Mutating an antibody Fv against a rice HPt domain

The target is the HPt domain of pseudo histidine-containing phosphotransfer protein 1 from Oryza sativa subsp. japonica.

Target sequence: SPNFVEEVVTLFFKDSGRLMSNIEQALEKYPRDFNRWDTYMQQLKGSCSSIGASRMKNECMSFRDSCGQGNVEGCMRSFQKVKREHAVLRQKLESY

Starting heavy (HC) and light (LC) chains, each numbered sequentially: VH: QVQLVQSGAEVKKPGASVKVSCKASGYSFTSYYIEWVRQAPRQGLEWMGEILPYLGTTRLNQKFKDRVTMTRDTSTSTVYMELSSLRSEDTAVYYCARDYYKIHLAYWGQGTLVTVSS VL: DIVMTQTPLSLSVTPGQPASISCRSSQSLVDSMGYINLYWYLHKPGQPPQLLIYEASNRYSGVPDRFSGSGSGTDFTLKISRVEAEDVGVYYCMQPLEYPLTFGGGTKVEIK

Backbone model:
Amino acid sequence: SPNFVEEVVTLFFKDSGRLMSNIEQALEKYPRDFNRWDTYMQQLKGSCSSIGASRMKNECMSFRDSCGQGNVEGCMRSFQKVKREHAVLRQKLESY
Amino acid sequence: QVQLVQSGAEVKKPGASVKVSCKASGYSFTSYYIEWVRQAPRQGLEWMGEILPYLGTTRLNQKFKDRVTMTRDTSTSTVYMELSSLRSEDTAVYYCARDYYKIHLAYWGQGTLVTVSS
Amino acid sequence: DIVMTQTPLSLSVTPGQPASISCRSSQSLVDSMGYINLYWYLHKPGQPPQLLIYEASNRYSGVPDRFSGSGSGTDFTLKISRVEAEDVGVYYCMQPLEYPLTFGGGTKVEIK
Repeated sequence: SPNFVEEVVTLFFKDSGRLMSNIEQALEKYPRDFNRWDTYMQQLKGSCSSIGASRMKNECMSFRDSCGQGNVEGCMRSFQKVKREHAVLRQKLESY
Repeated sequence: QVQLVQSGAEVKKPGASVKVSCKASGYSFTSYYIEWVRQAPRQGLEWMGEILPYLGTTRLNQKFKDRVTMTRDTSTSTVYMELSSLRSEDTAVYYCARDYYKIHLAYWGQGTLVTVSS
Repeated sequence: DIVMTQTPLSLSVTPGQPASISCRSSQSLVDSMGYINLYWYLHKPGQPPQLLIYEASNRYSGVPDRFSGSGSGTDFTLKISRVEAEDVGVYYCMQPLEYPLTFGGGTKVEIK
């Protein structure tokens, strides 16, 4: 039903918004704590998988790969791409 | 291979400033933090701060916050540490160092002796 | 700041005999993911510090197997099973768990 899809999308944006805020704060407050960053990103990736947000999920995966390499620049660049894909997805679903 | 090559020894008078360079090679310069550590004579190692060359952002040991500036030049893959208002107790060997993945302070420069004397 | 306390301040060791160095931290070095944030370095005269042990017990590449690290929480030990002349220098523990990064006061190892 249309109300079910709207409810699922609303919950996704509420949860993903919280997770993205946690990641952004962690990047600033704990600038070398890859384990903390990866933990939050794993949760965000799982949320993306649950609703089929493939583009956003792929950027989450790139972030996690950079965490595994200790690549701070890669993590920061990938997070910016995650934020862009989240905004694009929000615009598409709100205009619908 | 990762290399960190520092500028040569310096002799300074109290009240002056010194700027030590650290040229990196063998890896993606902008991707990793560069740390600065010093050792005064007959004393232990002391962390001074760090810089991420990607953004030029720094985190400084509060002990030195007002006297230390860290910068970088991405075109030459070089970071700089400048210590101002020098005192005799700033006489030390200054090292730059880089992490490897989760292995902290794995790669070290050769050190730069800064002597502060009247 | 996390305070790192090393003992002893110095050791005089007969070549071929074992050595043991203790490091205590003012708070646990185990992070929220279970990793132990304790590192050991050797600083030989005229050379930069060199990494020996990472995450309490893992030997860094090229470090001889006579070096071993152990411990968790706040108590850590570096052991050298058979001290050699090339092992002379000052050993430091270090924690990167919290800013500022802090080192122990050092333990000087000498051959007698």

All structures and outcomes here are computed predictions, not measurements.

Round 1. In the starting design, the first reference, HC Tyr32 lies against target Gly70 and Asn71, and HC Glu35 forms a salt bridge with target Arg32. Would one anticipate HC Tyr32Thr/Glu35Trp to bind less well?

Prediction: No, comparable binding is anticipated, and the reference stays. HC Thr32 only grazes Gly70, and HC Trp35 hardly reaches the arginine. HC Glu50 and Asp99 still pair with that charge, which may make the lost bridge affordable.

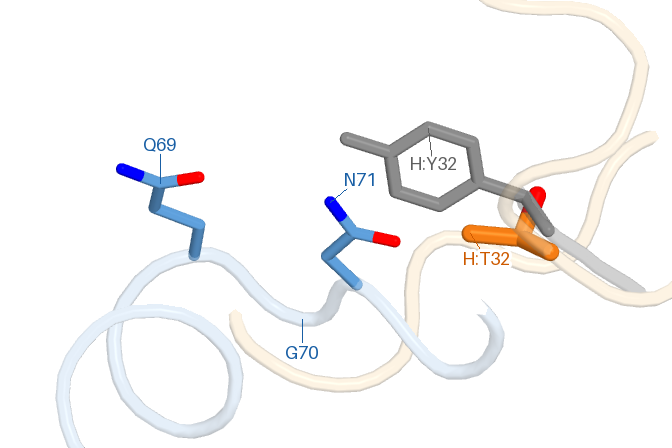
HC Tyr32Thr near target Gln69, Gly70 and Asn71, with the old side chain gray, the new one orange and target residues blue. These views use one predicted model apiece and draw its polar contacts as dashes; only those that persist from model to model count as bonds in the text.

Round 2. HC Thr30 hydrogen-bonds to target Glu73, and HC Tyr33 rests against target Pro31, Arg32 and Val72. Does HC Thr30Arg/Tyr33Asp give the target a stronger partner?

Prediction: No, a far weaker one is expected, so the reference stands. The variant cannot be placed reliably on the target. Putting a small acid beside nonpolar proline and valine is plausibly costly, but the two mutations cannot be separated.

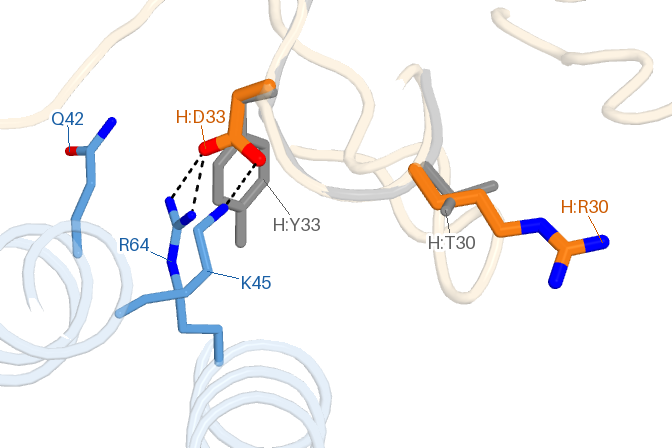
HC Thr30Arg/Tyr33Asp with target Gln42, Lys45 and Arg64, the old binder overlaid on the new pose.

Round 3. HC Leu52 touches target Val72 and Met76, while HC Lys102 hydrogen-bonds to target Asn35. Does HC Leu52Thr/Lys102Val bind less well than the reference?

Prediction: Yes, far less well in the model, and the pair is dropped. The pose is too uncertain to read contacts from. Threonine offers less hydrophobic surface and valine has no side-chain hydrogen-bond donor, so either could contribute.

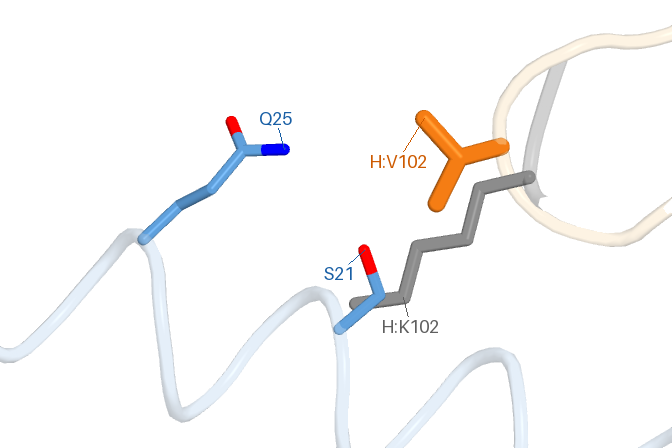
HC Lys102Val with target Ser21 and Gln25, the old binder overlaid on the new pose.

Round 4. HC Tyr101, in CDR-H3, leans on target Gln69. What is the expected binding outcome of HC Tyr101Asn?

Prediction: Probably improved binding, and this becomes the reference. Asparagine touches the same glutamine, so the contacts do not explain the gain. A bulky ring may simply be a poor fit for this polar spot.

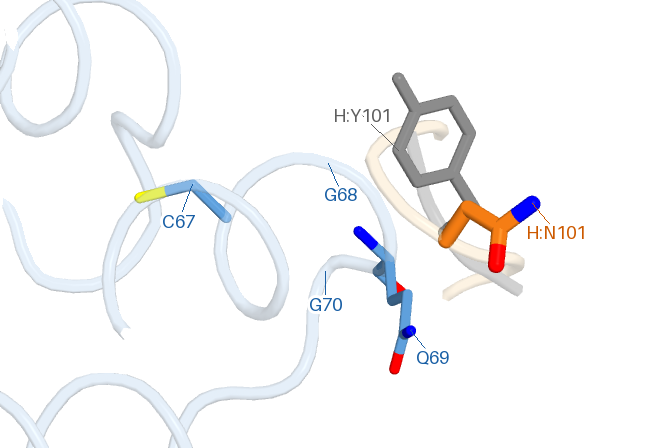
HC Tyr101Asn beside target Cys67, Gly68, Gln69 and Gly70.

Round 5. HC Glu35 pairs with target Arg32, and HC Tyr54 in CDR-H2 covers Glu73, Met76 and Arg77 on a target helix. Does HC Glu35Tyr/Tyr54Gln enhance binding?

Prediction: No, it greatly reduces computed binding and yields no dependable pose, so the reference is retained. An aromatic at HC 35 is tolerated in round 1, which casts suspicion on losing the ring at HC 54, though neither mutation is tested alone.

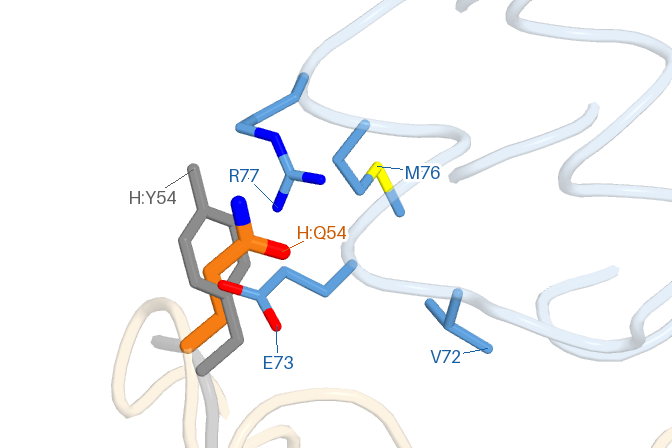
HC Tyr54Gln with target Val72, Glu73, Met76 and Arg77.

Round 6. HC Tyr32 now hydrogen-bonds to the backbone of target Gln69 as well as touching Gly70 and Asn71, and HC Tyr54 still covers its helix. Would HC Tyr32Gly/Tyr54Phe be a step backward?

Prediction: No, more like standing still, and the reference is unchanged. HC Phe54 keeps the packing against target Glu73, Met76 and Arg77, suggesting that the ring matters more than its hydroxyl. HC Gly32 merely brushes target Val72, so that tyrosine again looks dispensable.

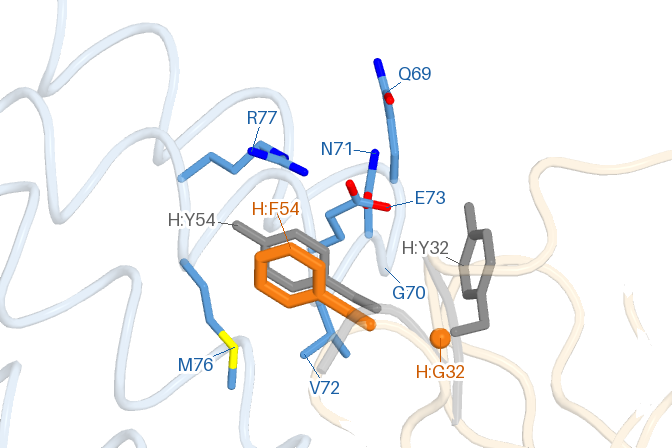
HC Tyr32Gly/Tyr54Phe with target Gln69 through Glu73, Met76 and Arg77.

Round 7. HC Tyr33 contacts target Pro31 and Val72, while HC Lys102 touches target Phe34 and hydrogen-bonds to target Asn35. Would one anticipate weaker binding from HC Tyr33Trp/Lys102Arg?

Prediction: No, similar binding is anticipated, and neither mutation is kept. HC Trp33 rests on Pro31 and hydrogen-bonds to its backbone, while HC Arg102 preserves the lysine's contacts and reaches target Gly68. Target Arg32 loses bonds to HC Asp99 and His104 but gains a hydrogen bond to LC Tyr99. Conserving the aromatic and the positive charge probably explains the tolerance.

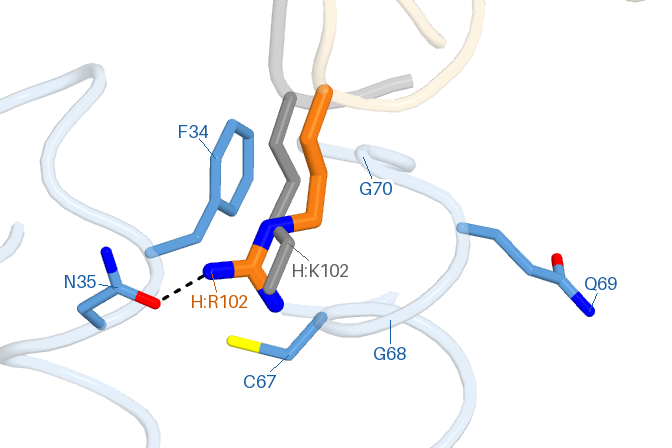
HC Lys102Arg with target Phe34, Asn35 and Cys67 through Gly70.

Round 8. HC Asn101 touches target Gln69, and LC Ser32 in CDR-L1 hydrogen-bonds to target Arg36. Does HC Asn101Lys/LC Ser32Asp make a stronger partner than the reference?

Prediction: Yes, a stronger one is expected, and both mutations carry forward. HC Lys101 stays against Gln69, while LC Asp32 forms a salt bridge with Arg36. Turning a neutral hydrogen bond into a charge pair is a plausible source of the gain, but the lysine may contribute too.

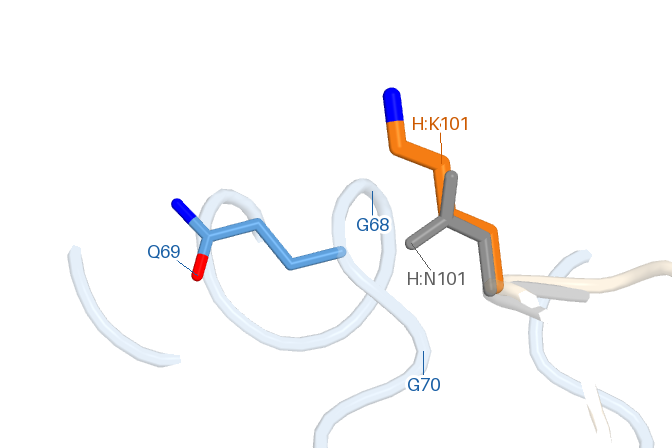
HC Asn101Lys beside target Gly68, Gln69 and Gly70.

Round 9. LC Asn37, in CDR-L1, makes no lasting contact with the target. Does LC Asn37Tyr bind less well than the reference?

Prediction: No, about as well in the model, and the reference holds. The longer tyrosine hydrogen-bonds to target Asp33, and LC Asp31 gains a salt bridge to target Arg36, while HC Arg59 leaves target Pro31. The new polar bonds may only repay the cost of displacing water.

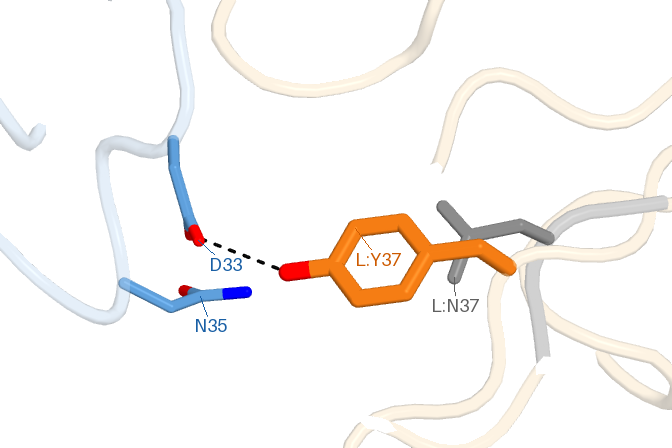
LC Asn37Tyr with target Asp33 and Asn35.

Round 10. LC Asp31 has no steady partner on the target, and LC Leu101 in CDR-L3 just skims target Arg32. What is the expected binding outcome of LC Asp31Asn/Leu101Trp?

Prediction: Probably improved binding, making this the reference. LC Trp101 packs against Arg32, which also gains a hydrogen bond to LC Tyr99, and LC Asn31 lightly touches target Asp33 and Arg36. A broad indole suits arginine's flat, charged group, and removing an acid near Asp33 may ease repulsion. Either or both could be responsible.

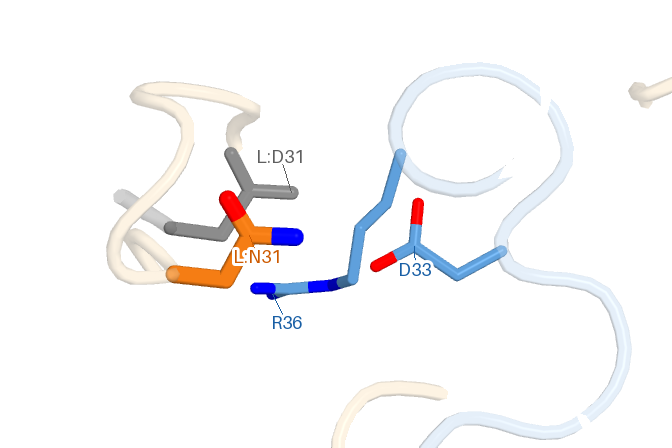
LC Asp31Asn with target Asp33 and Arg36.

Round 11. LC Tyr99 lies on target Pro31 and hydrogen-bonds to target Arg32. Does LC Tyr99Glu enhance binding?

Prediction: No, it reduces predicted binding, and the tyrosine stays. LC Glu99 forms a salt bridge with Arg32, but HC Glu35 and Asp99 lose theirs, and the ring's contact with Pro31 is gone. The added acid seems to compete for an arginine that is already well supplied with negative partners.

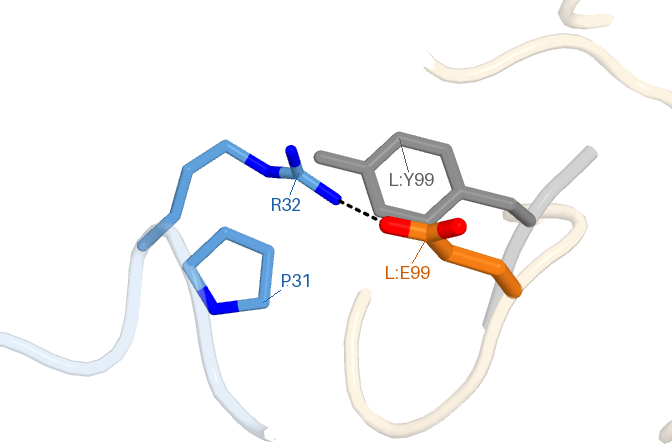
LC Tyr99Glu with target Pro31 and Arg32.

Round 12. LC Asn31 sits at the edge of target Asp33 and Arg36, and LC Tyr35 both packs against and hydrogen-bonds to target Asn35. Would LC Asn31Asp/Tyr35Asn be a step backward?

Prediction: Yes, modelled binding worsens, and the pair is set aside. LC Asn35 keeps the hydrogen bond without the packing, LC Asp31 and Asp32 both lie close to the negative target Asp33, and LC Tyr99 loses its contacts. Repulsion and the missing ring are both plausible causes.

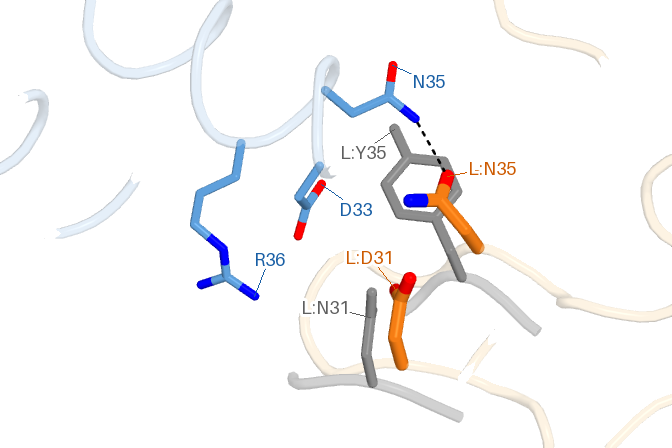
LC Asn31Asp/Tyr35Asn with target Asp33, Asn35 and Arg36.

Round 13. LC Met33 lies along target Arg36 and Thr39, while LC Tyr35 holds target Asn35. Would one anticipate LC Met33Glu/Tyr35Ile to bind less well than the reference?

Prediction: Yes, weaker binding is anticipated, so the reference remains. LC Glu33 touches target Asn35 and Arg36 and hydrogen-bonds to the latter's backbone, but it also approaches target Asp33. LC Ile35 scarcely reaches target Asn35. As in round 12, an added acid and a lost tyrosine come together, so their shares are unknown.

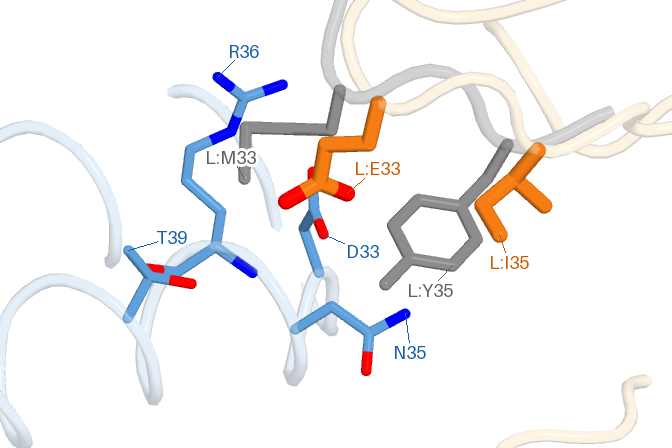
LC Met33Glu/Tyr35Ile with target Asp33, Asn35, Arg36 and Thr39.

Round 14. HC Ser28 grazes target Glu73, and LC Tyr99 engages target Pro31 and Arg32. Does HC Ser28His/LC Tyr99Trp give the target a stronger partner?

Prediction: No, a weaker one is expected, and it is not adopted. HC His28 remains peripheral. LC Trp99 still covers Pro31 but makes no hydrogen bond to Arg32, and HC Lys102 loses its hold on target Phe34 and Asn35. The larger ring may unsettle the fit, although the histidine cannot be ruled out.

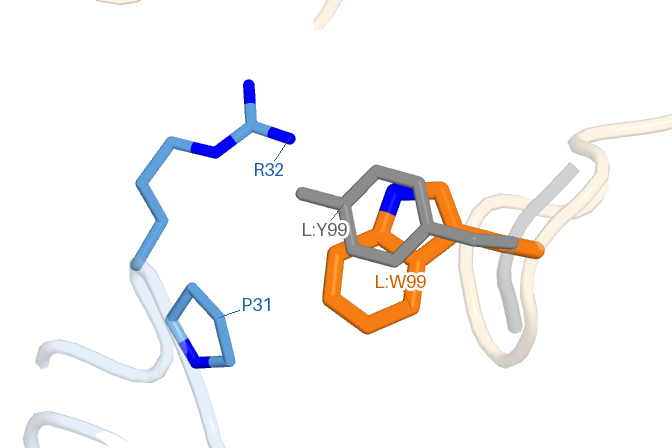
LC Tyr99Trp with target Pro31 and Arg32.

The best design is the reference from round 10, predicted to bind far better than the start. It carries HC Tyr101Lys and LC Asp31Asn/Ser32Asp/Leu101Trp.

Final sequences: VH: QVQLVQSGAEVKKPGASVKVSCKASGYSFTSYYIEWVRQAPRQGLEWMGEILPYLGTTRLNQKFKDRVTMTRDTSTSTVYMELSSLRSEDTAVYYCARDYKKIHLAYWGQGTLVTVSS VL: DIVMTQTPLSLSVTPGQPASISCRSSQSLVNDMGYINLYWYLHKPGQPPQLLIYEASNRYSGVPDRFSGSGSGTDFTLKISRVEAEDVGVYYCMQPLEYPWTFGGGTKVEIK

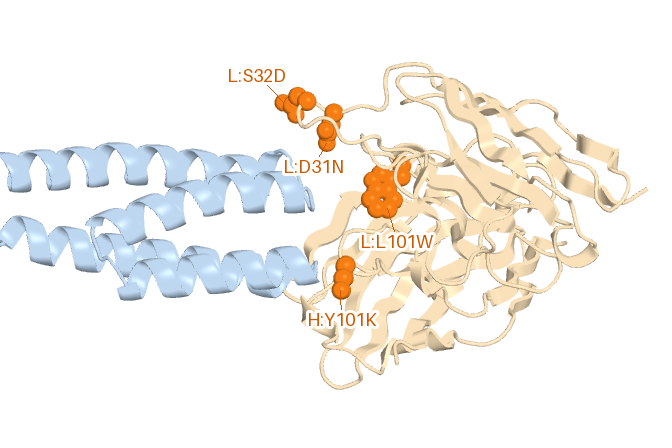
The final complex, with the target pale blue, the binder pale orange and side chains that differ from the start as orange spheres.

The predictions favor a binder that surrounds target Arg32 with both acids and aromatics: HC Glu35, Glu50 and Asp99 for charge, LC Trp101 for packing, and LC Tyr99 for a hydrogen bond and contact with target Pro31. Along the target helix bearing Val72 and Met76, they favor nonpolar surface, supplied by HC Leu52 and Leu55 and by rings at HC 33 and 54. Around target Asn35 and Arg36, they favor a long positive side chain at HC 102, together with LC Asn31, Asp32, Met33 and Tyr35. Beside target Gln69, a polar, nonaromatic residue suits HC 101, while HC 32 tolerates small side chains.

The predictions disfavor another acid at LC 99, acids at LC 31 or 33 near target Asp33, and smaller replacements for HC Tyr33, Leu52 and Tyr54 or LC Tyr35. Most of these preferences are inferred from paired mutations, so they are firmer for the combinations than for any single position.